Scientist: A loop tyrosine, in a patch rich in glutamates, marks the site on our target, gamma-L-glutamyl-butirosin B gamma-glutamyl cyclotransferase from Devosia sp.

The target sequence is: MTRLFVYGTLKRGCSNHAQLEGQRYLGPARTVAGYALYGLEGYPGLVRTGEGGDMVSGEVWEVDEQRLAKLDQFEGVDEGLYRRDAIGLEAPFDRDRVEAYHYLRGLEYRRKVSGDWVG

The starting nanobody is: QVQLVESGGGSAQPGGSLRLSCAVSGSISIRMYIGWFRQAPGKQRELVARIFTGNGVINYADSVKGRFTISRDNGWNTVYLQSNSLKPEDSAVYYCNVERELAGTPEYINYWGQGTQVTVSS

Here is the predicted structure of the unmutated complex.
């Protein structure tokens, strides 16, 4: 089981949420400062910016290994689109390792968007 | 590589319904359009409905809006076309399609199924 922070289309009420069917919702969460969301082709990309960055809102889910492998494929991990790696969250999720999909491609011509993805 | 196999075609009376299924195998990613096109004899292949995997946005051809519904399972392993209130004009070969944008390029690859015939009696 892996704790996964989702901030984009996998969130409840968003377009790909059904990919988390059967997995366990743990609650709403927010990153520490130092991140940003960028708008891509209809989905967001999360990047670490360091000091002075935003907080990103999302949800933490507990995801089994089989589902996580499917999500990695969907997020293009093997193509270098996203990498799944640790993310810094505020309490109550600040004591355990939580992972998120970090966007790996260039941000040239991309626009920073709200840290609270809707859609 | 993506492979597509359609099923559920057949004959219907006007006003009837058919449910088409497309089994999707291979790598599905967040950067794809998946859906249905159709081609009647003597006509060009035309979009019926498709979904963008990135945000779930659906596009329908004007000629099927309100009558046809595209849907999919949670893993994108099957995409469906529920075709209600069928008209003789809906008679065509229906093709499942995936359009994949190649990362880092403006180019697209299209994958097509072999098609399934829908015939609505006149």
């Amino acid at each position: 089981m892996t704790r996964l922070f989702v901030y984009g289309t996998l969130k409840r009420g968003c377009s790909n949420h059904a990919q988390l069917e059967g997995q366990r919702y743990l609650g709403p969460a927010r990153t520490v400062a130092g991140y940003a969301l960028y708008g891509l082709e209809g989905y967001p990309g999360l990047v670490r910016t360091g000091e002075g960055g935003d907080m990103v809102s999302g949800e933490v889910w507990e995801v089994d290994e089989q589902r996580l492998a499917k999500l990695d494929q969907f997020e293009g991990v093997d193509e270098g689109l996203y990498r799944r790696d640790a993310i810094g969250l505020e309490a109550p999720f600040d004591r355990d390792r939580v992972e998120a999909y970090h966007y790996l491609r260039g941000l040239e011509y991309r626009r920073k968007v709200s840290g609270d993805w809707v859609g | 590589q993506v492979q597509l196999v359609e099923s559920g075609g057949g004959s219907a009376q006007p006003g009837g319904s058919l449910r088409l299924s497309c089994a999707v195998s291979g790598s599905i990613s967040i950067r794809m359009y998946i859906g249905w096109f159709r081609q009647a004899p003597g006509k060009q292949r035309e979009l019926v409905a498709r979904i963008f995997t990135g945000n779930g946005v659906i596009n329908y051809a004007d000629s099927v809006k309100g009558r046809f519904t595209i849907s999919r399972d949670n893993g994108w392993n099957t995409v469906y076309l529920q075709s209600n209130s069928l008209k003789p004009e809906d008679s065509a070969v229906y093709y499942c399609n995936v359009e994949r944008e190649l990362a880092g390029t403006p180019e697209y690859i299209n994958y097509w199924g072999q098609g399934t015939q829908v015939t609505v009696s006149s």

Colleague: Numbering runs sequentially along each chain, without an antibody scheme. All the structures and binding effects we discuss are computed, not measured.

Scientist: What does R31I/F52S do, in the binder's CDR1 and CDR2 loops?

Colleague: The starting nanobody has no reliable placement on the target, so neither old residue has contacts to describe. The design is predicted to bind worse. It cannot be placed either, leaving the drop unexplained, and the start remains the parent.

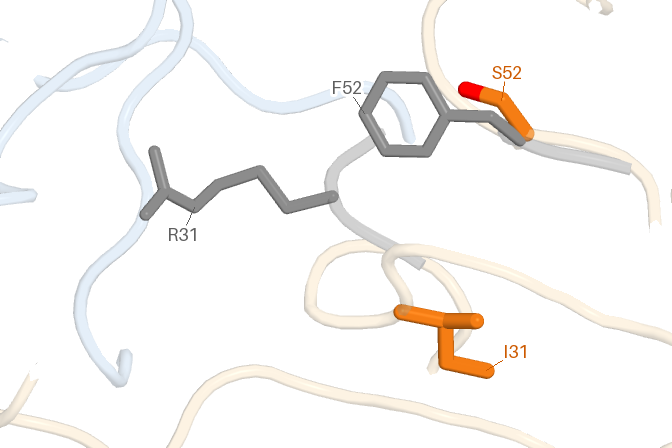
R31I/F52S, with the old binder laid onto the new pose, shows old side chains in gray and new ones in orange; target residues, blue in other close-ups, are too distant to draw. In every panel, a dashed line is a polar contact in that particular model; the description keeps to bonds found in a majority of the models.

Scientist: And I30R, replacing a CDR1 isoleucine with no assignable contacts?

Colleague: The modelled interaction gets far stronger, and this becomes the parent. Arg30 forms a salt bridge with target Glu75, hydrogen-bonds to Thr9 and lies against Tyr43, Phe74 and Leu81. Its backbone also hydrogen-bonds to that of Phe74. A long, positively tipped side chain probably anchors the loop by reaching polar partners past hydrophobic ones.

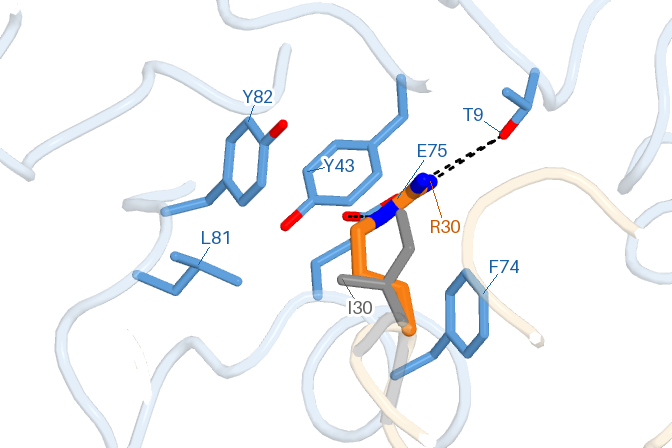
I30R is shown with target Thr9, Tyr43, Phe74, Glu75 and Leu81.

Scientist: In CDR2, Asn55 rests on target Gly42, and its backbone hydrogen-bonds to Ser15. What about N55L?

Colleague: It underperforms badly in silico, with no dependable pose. Leucine may be too bulky or too greasy for this spot against the target's loops.

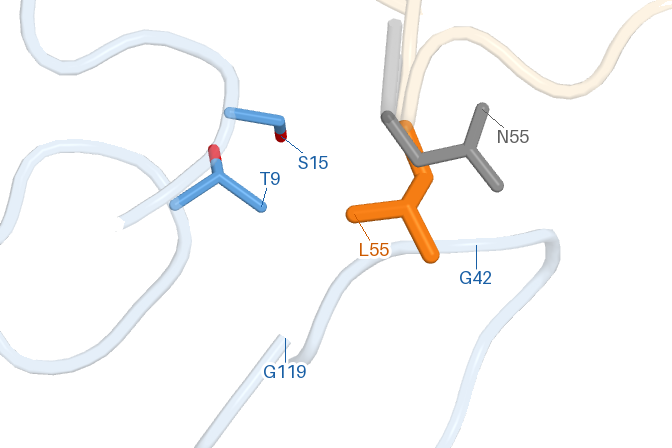
N55L appears beside target Thr9, Ser15 and Gly42.

Scientist: How does S27H fare, where the CDR1 serine only grazes target Gln73?

Colleague: Predicted binding is about the same, so Ser27 stays. Histidine leans on target Gln73 and Glu79, but that added contact apparently brings no net benefit.

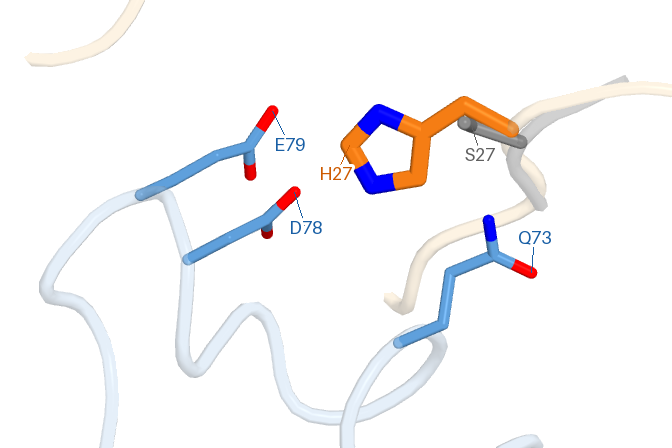
S27H is shown with target Gln73, Asp78 and Glu79.

Scientist: Gly54 in CDR2 lightly brushes target Thr9, Ser15, Asn16, Gly42 and Tyr43. What happens with G54F?

Colleague: The design is predicted to bind far worse and has no convincing placement. With so many neighbours around the glycine, there is probably no room for a ring.

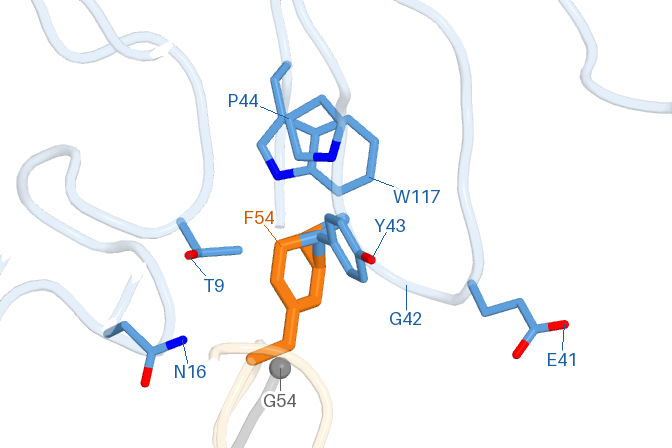
G54F is drawn among target Thr9, Asn16, Gly42 and Tyr43.

Scientist: What about R31I alone? This CDR1 arginine makes a salt bridge with target Glu41, hydrogen-bonds to Tyr43 and touches Leu81, though it sits near the like-charged Arg110.

Colleague: The modelled interaction gets much weaker, and the pose becomes uncertain. Isoleucine can make neither polar contact, which likely outweighs any relief from repulsion.

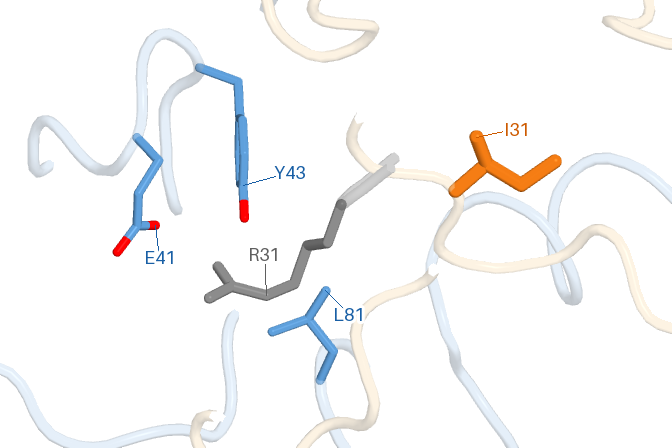
R31I, laid onto the earlier design's pose, is shown with target Glu41, Tyr43 and Leu81.

Scientist: Take F52S/R100K. Binder Phe52 lies against target Glu41 and Tyr43, while Arg100 in CDR3 forms a salt bridge with target Glu79.

Colleague: The pair underperforms in silico and is dropped. Lys100 keeps the bridge, but Ser52 makes no lasting contact. Binder Arg31 loses its bridge to target Glu41, and binder Trp76 its hydrogen bond to target Asn16, although binder Arg30 and Gly54 gain contacts. Removing the ring may loosen the interface, but this design cannot separate the mutations.

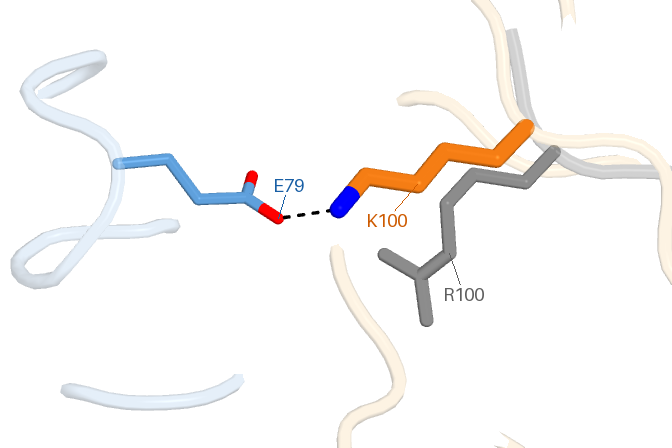
The R100K mutation of this pair is shown with target Glu79.

Scientist: And S29V/R30E? Ser29 in CDR1 skims target Gln73 and Phe74, while binder Arg30 engages target Glu75, Thr9 and the nearby hydrophobic residues.

Colleague: Predicted binding is far worse, with no trustworthy pose. Putting a negative charge beside target Glu75 is the likely cause, though the valine may contribute.

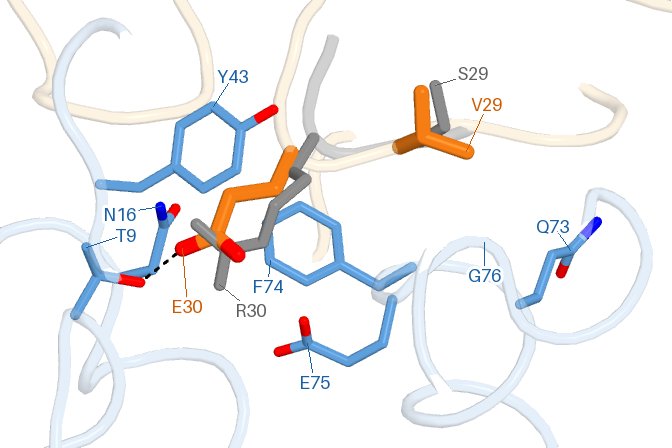
S29V/R30E appears with target Thr9, Gln73, Phe74 and Glu75.

Scientist: What does R100K do by itself, at the salt bridge to target Glu79?

Colleague: It outperforms the parent in silico and replaces it. Lysine makes the same bridge, so the contacts don't explain the gain. The result does point to F52S as the harmful half of the earlier pair.

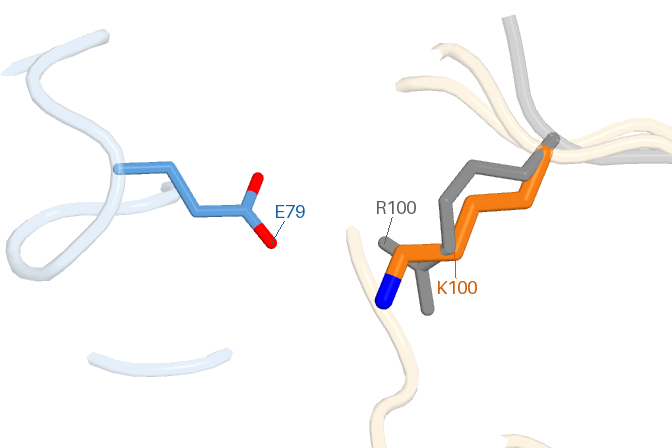
R100K is drawn beside target Glu79.

Scientist: What about the reversion R30I? Here the arginine bonds to target Thr9 and Glu75 and rests against Tyr43 and Phe74.

Colleague: The modelled interaction weakens sharply, so Arg30 stays. Isoleucine keeps both aromatic contacts and the backbone bond to target Phe74, but loses the salt bridge and the Thr9 hydrogen bond. Elsewhere, binder Ser27 gains a hydrogen bond to target Gln73, and binder Glu101 nears the like-charged target Glu41. Arginine's charged tip seems to supply what packing alone cannot.

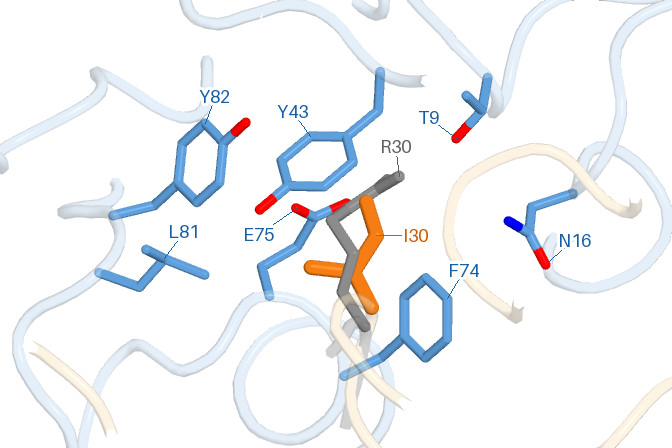
R30I is shown with target Thr9, Tyr43, Phe74 and Glu75.

Scientist: And S27G, removing the side chain where the binder grazes target Gln73?

Colleague: The prediction is essentially unchanged, and the parent stands. Glycine still brushes Gln73, and binder Trp76 picks up contact with target Gln19. The serine hydroxyl appears to contribute little.

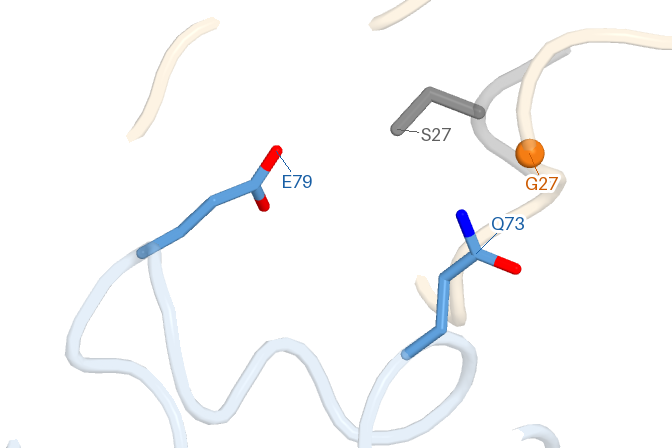
S27G appears with target Gln73 and Glu79.

Scientist: How about S27Y at that same light contact?

Colleague: That design is predicted to bind worse. Tyrosine hydrogen-bonds to the backbone of target Gln73 and lies against Gln73 and Glu79, while binder Arg30 gains contact with target Leu81. These contacts don't account for the loss; perhaps accommodating the larger ring costs more than it returns.

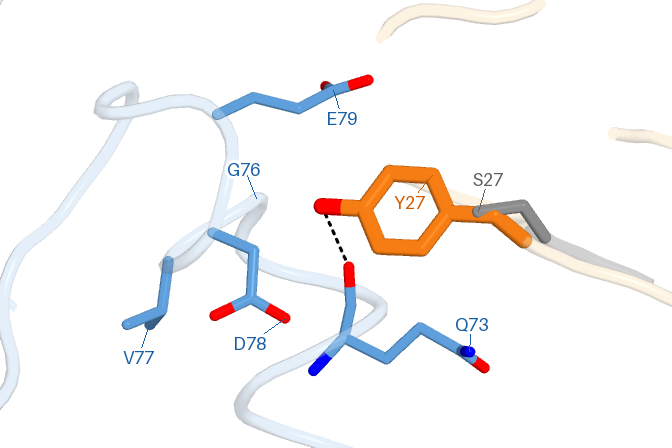
S27Y is drawn with target Gln73, Gly76, Val77, Asp78 and Glu79.

Scientist: What does N55T do, where the asparagine meets target Ser15 and Gly42?

Colleague: It underperforms by a wide margin in silico and cannot be placed reliably. Threonine is polar, so greasiness alone cannot explain both this and leucine. Shape or backbone preference may matter more, since asparagine adopts turn conformations that threonine disfavors.

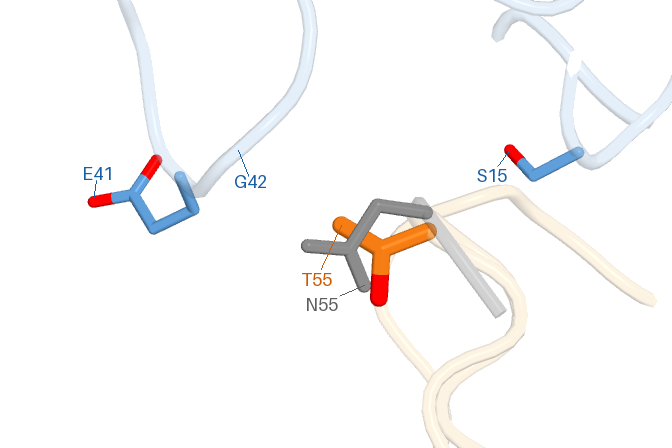
N55T is shown beside target Ser15, Glu41 and Gly42.

Scientist: And S29N/N55S? Binder Ser29 skims target Gln73 and Phe74, and Asn55 has those same contacts with Ser15 and Gly42.

Colleague: The modelled interaction gets stronger, and both mutations carry forward. Asn29 settles against target Phe74 and hydrogen-bonds to Glu79. Ser55 preserves the asparagine's contacts, and binder Arg30 adds contact with target Leu81. The new bond at position 29 is a plausible reason, but neither mutation appears alone, so neither can take the credit.

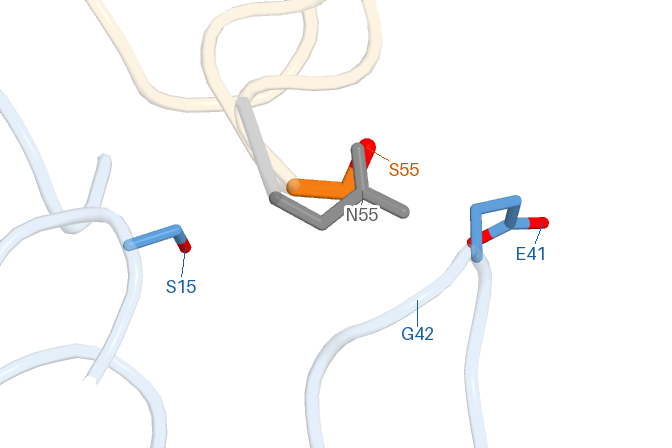
The N55S mutation of this pair appears with target Ser15, Glu41 and Gly42.

Scientist: What about R31Y? The arginine still engages target Glu41, Tyr43 and Leu81, with the target's Arg105 and Arg110 close by.

Colleague: It is predicted to bind far worse, and no clear pose emerges. Tyrosine can pack and hydrogen-bond, but like isoleucine it is uncharged, which suggests the bridge to Glu41 matters.

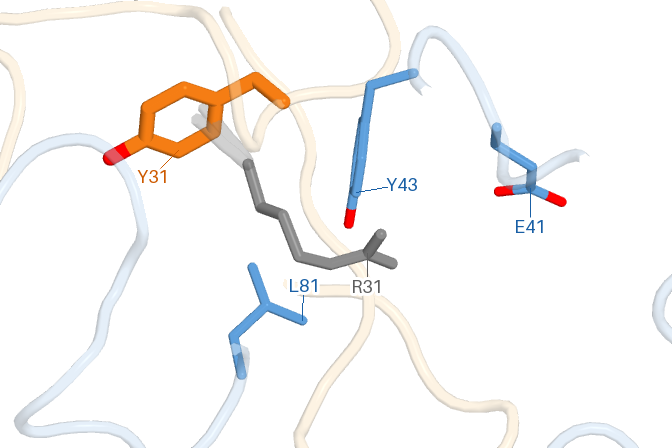
R31Y is drawn with target Glu41, Tyr43 and Leu81.

Scientist: And G54A, adding a methyl where glycine brushes target Asn16, Tyr43 and their neighbours?

Colleague: The modelled interaction gets far weaker, so Gly54 stays. Alanine touches target Tyr43 and makes a backbone hydrogen bond to Asn16. Binder Phe52 loses its own contact with Tyr43, and binder Arg31 is no longer near target Arg105. Even a methyl may crowd this spot or distort a turn that needs glycine.

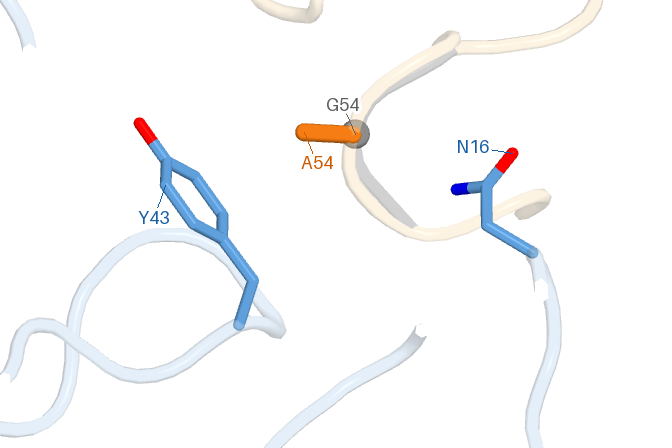
G54A is shown with target Asn16 and Tyr43.

Scientist: Which design comes out best overall?

Colleague: The one carrying S29N/I30R/N55S/R100K, which is predicted to bind far better than the start and has a confidently modelled interface.

Its sequence is: QVQLVESGGGSAQPGGSLRLSCAVSGSINRRMYIGWFRQAPGKQRELVARIFTGSGVINYADSVKGRFTISRDNGWNTVYLQSNSLKPEDSAVYYCNVEKELAGTPEYINYWGQGTQVTVSS

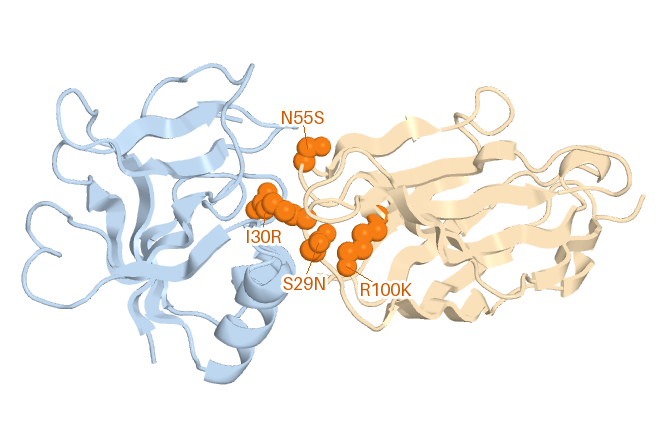
The final complex shows the target in pale blue and the binder in pale orange, with side chains that differ from the start as orange spheres.

Scientist: So what does this target want from a binder?

Colleague: The predictions favor positive side chains facing its glutamates: binder Arg30 at target Glu75 above all, Arg31 at Glu41, and lysine over arginine at position 100, opposite Glu79. In CDR2 they favor an aromatic Phe52 against target Tyr43, glycine at 54, and serine or asparagine at 55, the serine seen only alongside the hydrogen-bonding Asn29. Binder Thr53 and framework Arg72, Asn74 and Trp76 add hydrogen bonds to target Ser15, Asn16 and Glu21, though no mutation probes them.

They disfavor losing the positive charge at binder position 30 or 31, adding bulk at 54, and leucine or threonine at 55. Position 27 tolerates glycine or histidine but does worse with tyrosine, so extra contacts alone do not promise stronger predicted binding.